# A nanobody against a Parabacteroides lipocalin-like domain-containing protein

Target sequence: MIKKNILGLLFLLSTLCLFNSCEDDPYYDDRYDLTSALCSGTWSETYTTNNGEDCYHVLSFYPDWTGSDYYEFYRGNILVRRTEEAFRWHWDDDNYYYPNSIYMDFPDGTYSYFEDIQIRGFQLRGILDEIDVILTME

Starting nanobody, numbered sequentially along the chain: QVQLQESGGGLVQAGGSLRLSCAGSGRDADFYAMAWFRQAPGKEREFVSSIDLDDDSTVYRDSVKGRFTIARDNAANAVYLQMNSLKPEDTAVYYCAAAGASDNAHYWGQGTQVTVSS

Structure prediction before any mutation:
């Protein structure tokens, strides 16, 4: 999975000044239920990388607008790498094409875009950095 | 208020079968999906199976495919989990969960113990 660089950041700076809390956007944030569902569990997927490693990936979104991006990588049955990074997130209300999109800020100054977010039942779907994903609630 | 009630847990020998049931009640009990999760002592909770109540599509954890079957009951907001060929590693507290049709909120039962002895 290729993460995008920060090349679009100049336009997004005005968006960052408009951070909404989960508590109150009474007129035009009709996504209270989606936010609540997103924060209600942890979301996992498994896949095999192009290098032949099996990956276990867990995303967590918290009501205080922080989150956790957790990975384990296996070659065969042997854990070869584990990472966990905290991030901050917010709804990207300037994304006209995908109105349910999240901007995720990482401590190293990189970011991820999670677009077209849908939760149905116990699965979270969307486009994470241009890759279609399906994650399952744990 | 919404409530989920599990039943059917117990002690069974390896290779045996159990059937768990879950029913939802309350004035807001209008679910579009139901699921089973489990948590073994000292482990994180994990997904077992789900069913979409609109089209009956199902999802299973790989380790239970072919052994477990989730299906809805004819009664509204009710499902069962048929567990066959049980193994000691299936020992856990099993939780029923549901997704609300109007608010997409998740509801959880109190859990029922399943113990599989060698």
């Amino acid at each position: 999975m290729i993460k995008k660089n920060i090349l679009g950041l100049l336009f997004l700076l005005s968006t960052l000044c408009l951070f909404n809390s989960c508590e109150d956007d009474p007129y035009y944030d009709d996504r209270y239920d989606l936010t609540s569902a997103l924060c209600s569990g942890t979301w996992s997927e498994t896949y095999t990388t192009n290098n032949g490693e099996d990956c276990y990936h867990v995303l967590s979104f918290y009501p205080d607008w922080t989150g956790s991006d957790y990975y384990e990588f296996y070659r065969g049955n042997i854990l070869v790498r584990r990472t966990e990074e905290a991030f901050r997130w917010h709804w990207d209300d300037d994304n006209y094409y995908y109105p349910n999109s999240i901007y995720m800020d990482f401590p190293d100054g990189t970011y991820s875009y999670f677009e077209d977010i849908q939760i149905r039942g116990f699965q979270l779907r969307g486009i994470l950095d241009e890759i279609d994903v399906i994650l399952t609630m744990e | 208020q919404v409530q989920l009630q599990e039943s059917g847990g117990g002690l069974v020998q390896a290779g045996g079968s159990l059937r768990l049931s879950c029913a939802g009640s309350g004035r807001d009990a209008d679910f579009y999906a139901m699921a089973w999760f489990r948590q073994a002592p000292g482990k994180e909770r994990e997904f077992v199976s789900s069913i979409d109540l609109d089209d009956d599509s199902t999802v299973y954890r790989d380790s239970v495919k072919g052994r477990f079957t989730i299906a809805r009951d004819n009664a509204a907001n009710a499902v069962y989990l048929q567990m066959n060929s049980l193994k000691p590693e299936d020992t856990a507290v099993y939780y029923c969960a549901a997704a609300g049709a109007s608010d997409n909120a998740h509801y959880w039962g109190q859990g029922t113990q399943v113990t599989v002895s060698s």

All structures and binding effects here were computed rather than measured, and could be mistaken.

## Y32F/M34Y/A99L

Consider Y32F/M34Y/A99L, which greatly worsened predicted binding. In CDR1, Y32 had rested against target R120 and G121, hydrogen-bonding to the G121 backbone. Binder M34 and CDR3's A99 had only grazed target F122. The variant could not be placed reliably, so no single substitution could be blamed, and the starting design remained the incumbent.

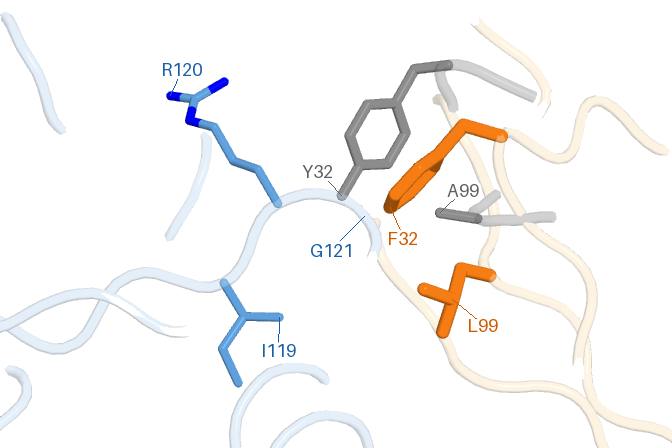
Y32F and A99L near target I119, R120 and G121, with old side chains gray, new ones orange and target residues blue. In every panel, a dashed line is a polar contact in that particular model; some don't hold up in repeat predictions, and the text doesn't count them.

## A33V/A98P/D103N

In this model, A33V/A98P/D103N appeared to leave the binder far worse at binding. Binder A33 had sat against target F122, while A98 skimmed that ring and D103 skimmed target D33. No dependable complex emerged. Valine may have crowded the ring, or proline may have distorted the base of CDR3.

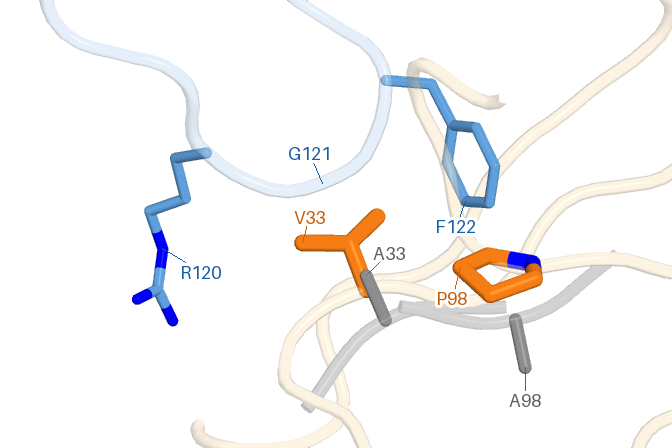
A33V and A98P laid onto the earlier pose, near target R120, G121 and F122.

## A35Y/D54W/N104M

With A35Y/D54W/N104M swapped in, the nanobody ended up a much weaker predicted binder, with no settled orientation. Binder A35 had contacted target F122, D54 in CDR2 had formed a salt bridge with target R120, and N104 had brushed target A37 and I119. Crowding beside F122 and the lost charge were both plausible causes.

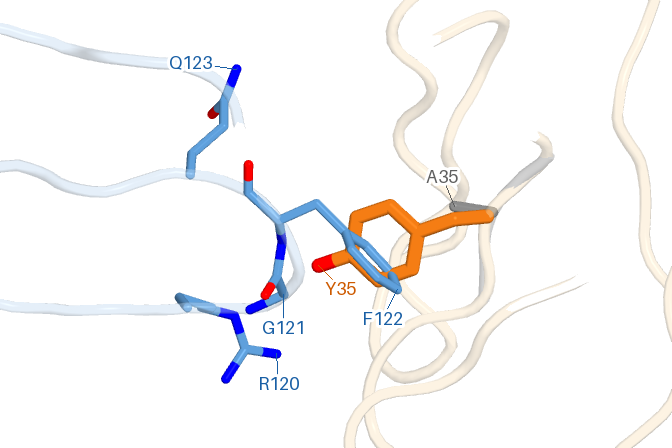
A35Y laid onto the earlier pose, near target R120, G121, F122 and Q123.

## D52E

D52E was expected to weaken binding. The CDR2 aspartate had formed a salt bridge with target R120, and the longer glutamate kept that bridge while also lying against the arginine. The contacts did not explain the decline.

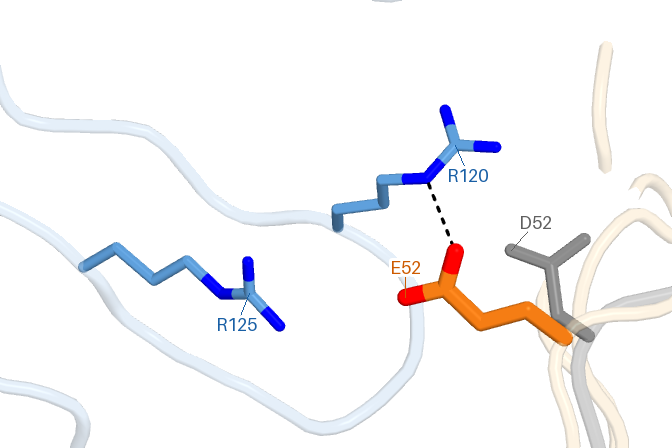
D52E with target R120 and R125.

## Y32F

The Y32F mutant was predicted to bind less avidly than the incumbent. Without the hydroxyl, the CDR1 ring still leaned on target R120 but lost its contact and backbone hydrogen bond with G121. Keeping a bulky ring there without its polar anchor was perhaps a poor trade.

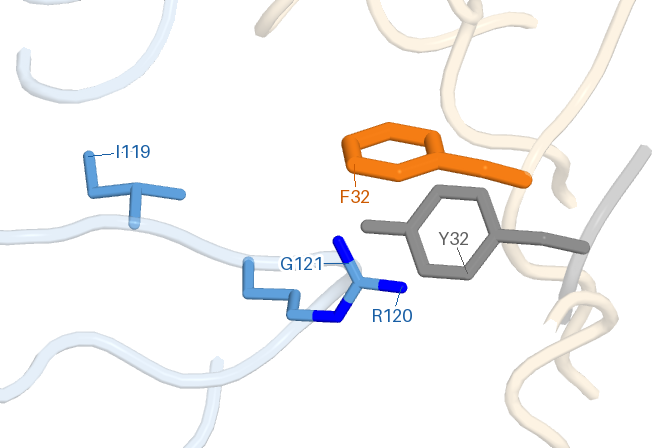
Y32F beside target I119, R120 and G121.

## A99F

For the A99F variant, we expected much weaker binding than the incumbent's. The CDR3 alanine had lain just within reach of target G121 and F122, and with phenylalanine the model found no trustworthy arrangement. The likely reading was that this gap could not hold a ring.

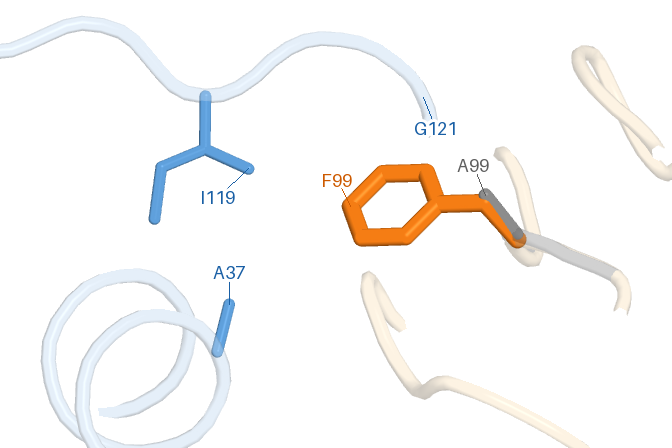
A99F laid onto the earlier pose, near target A37, I119 and G121.

## Y32F/D103Q/H106W

Consider Y32F/D103Q/H106W, which left predicted binding about where it was. In CDR3, H106 had contacted target F122 and M137 and hydrogen-bonded to the G121 backbone. Tryptophan preserved these interactions and reached target A37 and I119 as well. Binder F32 lost its hold on G121 and only grazed R120, while position 103 traded a faint contact with target D33 for one with I119.

Elsewhere, binder F47 met target E138, R61 formed a salt bridge with it, and N104 hydrogen-bonded to the backbone of target D33. Since Y32F alone had scored poorly, the CDR3 substitutions apparently compensated together. The incumbent stayed.

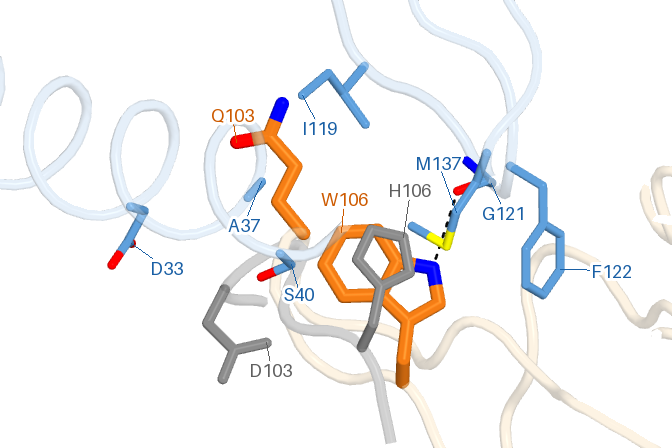
H106W and D103Q among target D33, A37, I119, G121, F122 and M137.

## A99W

In this model, A99W appeared to leave the binder far worse at binding. Where alanine had lightly touched target G121 and F122, tryptophan gave no credible complex. Together with phenylalanine and the leucine-containing variant, this suggested little room at this CDR3 position.

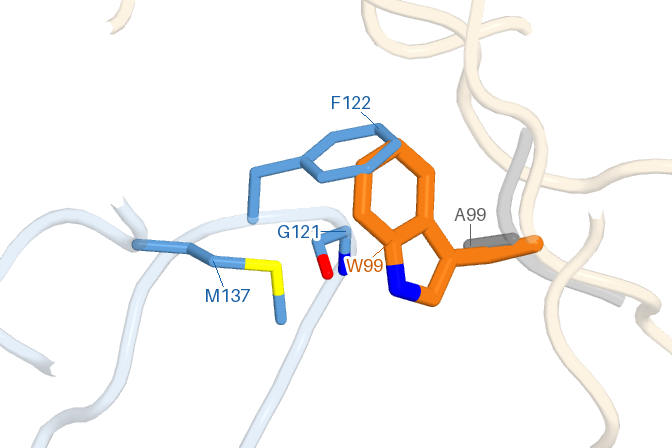
A99W laid onto the earlier pose, near target G121, F122 and M137.

## D52E/N104L/H106Y

With D52E/N104L/H106Y swapped in, the nanobody ended up a stronger predicted binder. Binder Y106 retained the histidine's contacts with target F122 and M137 and its hydrogen bond to the G121 backbone, and extended to helical A37 and S40. Binder L104 settled against target D33, where asparagine had only brushed A37 and I119. Binder E52 again lay along target R120, keeping the salt bridge.

Because D52E alone had been unfavorable, the gain probably came from CDR3 covering more of the helical surface, although the shares of leucine and tyrosine could not be separated. All three substitutions were carried forward in the new incumbent.

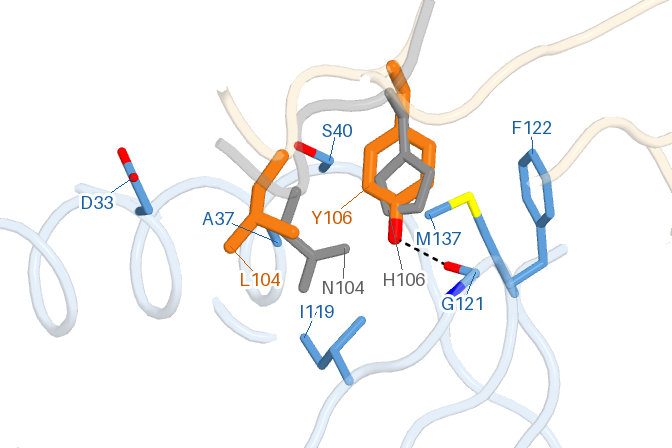
H106Y and N104L among target D33, A37, S40, G121, F122 and M137.

## A33L/A35L/D54G

A33L/A35L/D54G was expected to weaken binding severely, and its placement was uncertain. Both binder alanines had bordered target F122, and D54 had paired with target R120. Leucines may have overfilled the space that received the ring, while glycine removed a charge partner. Either could have been responsible.

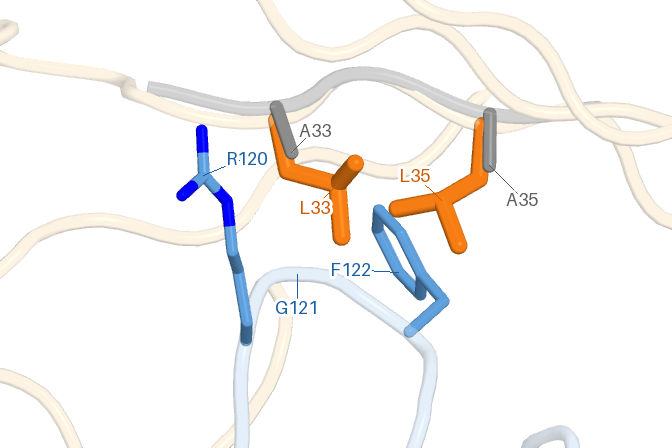
A33L and A35L laid onto the earlier pose, near target R120, G121 and F122.

## S102Y

The S102Y mutant was predicted to bind about as well as the incumbent. Neither serine nor tyrosine at this CDR3 position made lasting contact with the target, which probably explained the indifference. Binder V59 lost its contact with target Q123 at no evident cost. The substitution was not kept.

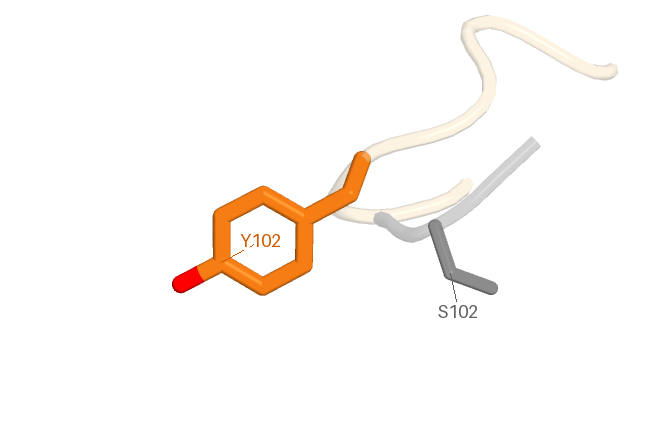
S102Y, with no target residue close enough to be drawn.

## Y32N/A35V/V59R

For the Y32N/A35V/V59R variant, we expected much weaker binding than the incumbent's. Binder N32 kept the contact with target R120 and the hydrogen bond to the G121 backbone, but no longer nestled against G121, which binder A99 now met. Binder V35 still touched target F122, and position 59 in CDR2 exchanged contact with target Q123 for a hydrogen bond to T136.

However, framework F37 lost target F122, and binder E52 no longer lay along R120. Valine may have nudged the F122 ring away from F37, but the substitutions were not tested separately.

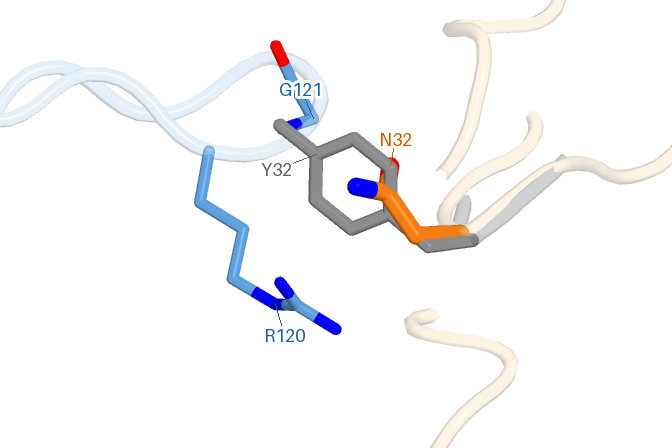
Y32N near target R120 and G121, with the old binder laid onto the new pose.

## V59K/L104M/Y106V

Consider V59K/L104M/Y106V, which sharply worsened predicted binding and left the binder without a well-defined position. Binder V59 had touched target Q123 and L104 had touched target D33, while Y106 had spanned target A37, S40, F122 and M137 and hydrogen-bonded to G121. Valine could supply neither that reach nor a side-chain hydrogen bond, making it a likely but unproven culprit.

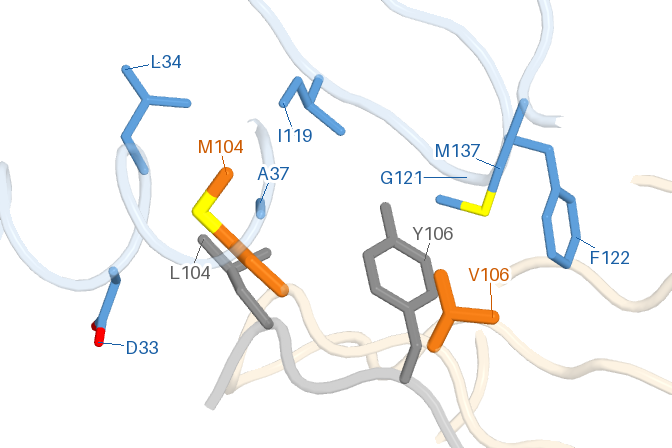
Y106V and L104M near target D33, L34, A37, G121, F122 and M137.

## A97D

In this model, A97D appeared to leave the binder far worse at binding. The alanine, at the base of CDR3, had sat against target F122, and aspartate yielded no reliable complex. Burying a carboxylate against a nonpolar ring would mean stripping away its water with little in return.

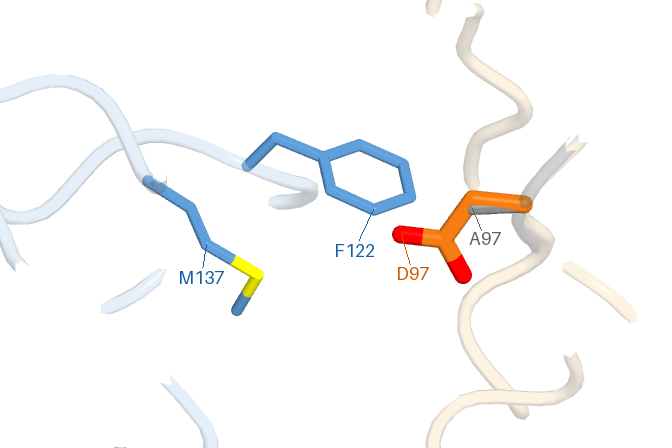
A97D laid onto the earlier pose, near target F122 and M137.

## Y32S

With Y32S swapped in, the nanobody ended up a stronger predicted binder and became the incumbent. Serine gave up tyrosine's contact with target R120 and its hydrogen bond to the G121 backbone, merely skimming G121. Binder A99 closed onto G121, while V59 left target Q123 and L104 left target D33.

The hydrogen bond was evidently dispensable. Removing the ring perhaps let the binder seat more closely, a relief that phenylalanine could not offer. Asparagine had also brought A99 against G121, but its accompanying substitutions obscured its own effect.

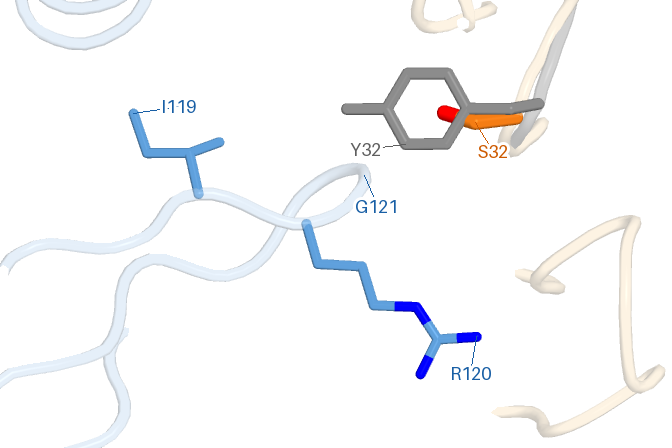
Y32S beside target I119, R120 and G121.

## What the target wants from a binder

The best design carried Y32S/D52E/N104L/H106Y. It had a confidently modelled interface and was predicted to bind far better than the starting nanobody.

Final sequence: QVQLQESGGGLVQAGGSLRLSCAGSGRDADFSAMAWFRQAPGKEREFVSSIELDDDSTVYRDSVKGRFTIARDNAANAVYLQMNSLKPEDTAVYYCAAAGASDLAYYWGQGTQVTVSS

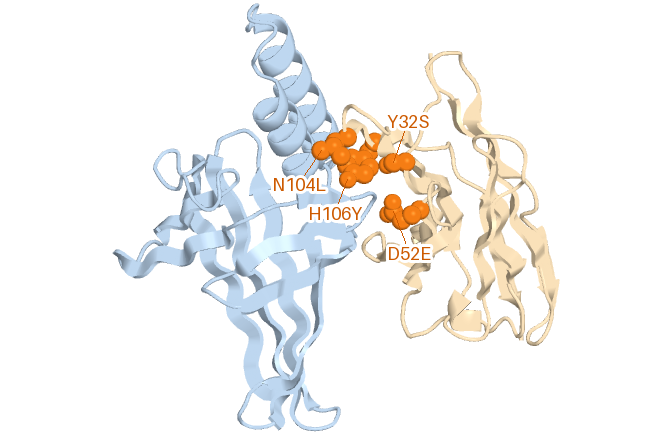
The whole final complex, with the target pale blue, the binder pale orange and side chains that differ from the start as orange spheres.

The predictions favored a snug, nonpolar pocket for target F122, lined by binder A33, A35, A97 and A99 and completed by F37 and Y106. At 106 they favored an aromatic side chain able to hydrogen-bond to the target G121 backbone and reach the helical surface. Beside it, hydrophobic L104 finished against target L34, A37 and I119. At 32, a small serine did better than tyrosine.

Target R120 was served by acidic CDR2 residues, with E52, D54 and D55 all forming salt bridges in the final model, though glutamate at 52 showed no benefit alone. Framework F37, R45 and F47 held the target's end, T136 through E138, by nonpolar contact and backbone hydrogen bonds.

The predictions argued most directly against large rings at binder position 99, an acidic residue at 97 and phenylalanine at 32. Enlarging 33 or 35, removing the charge at 54, placing a basic residue at 59 and shrinking 106 also looked risky, but were tested only in combination.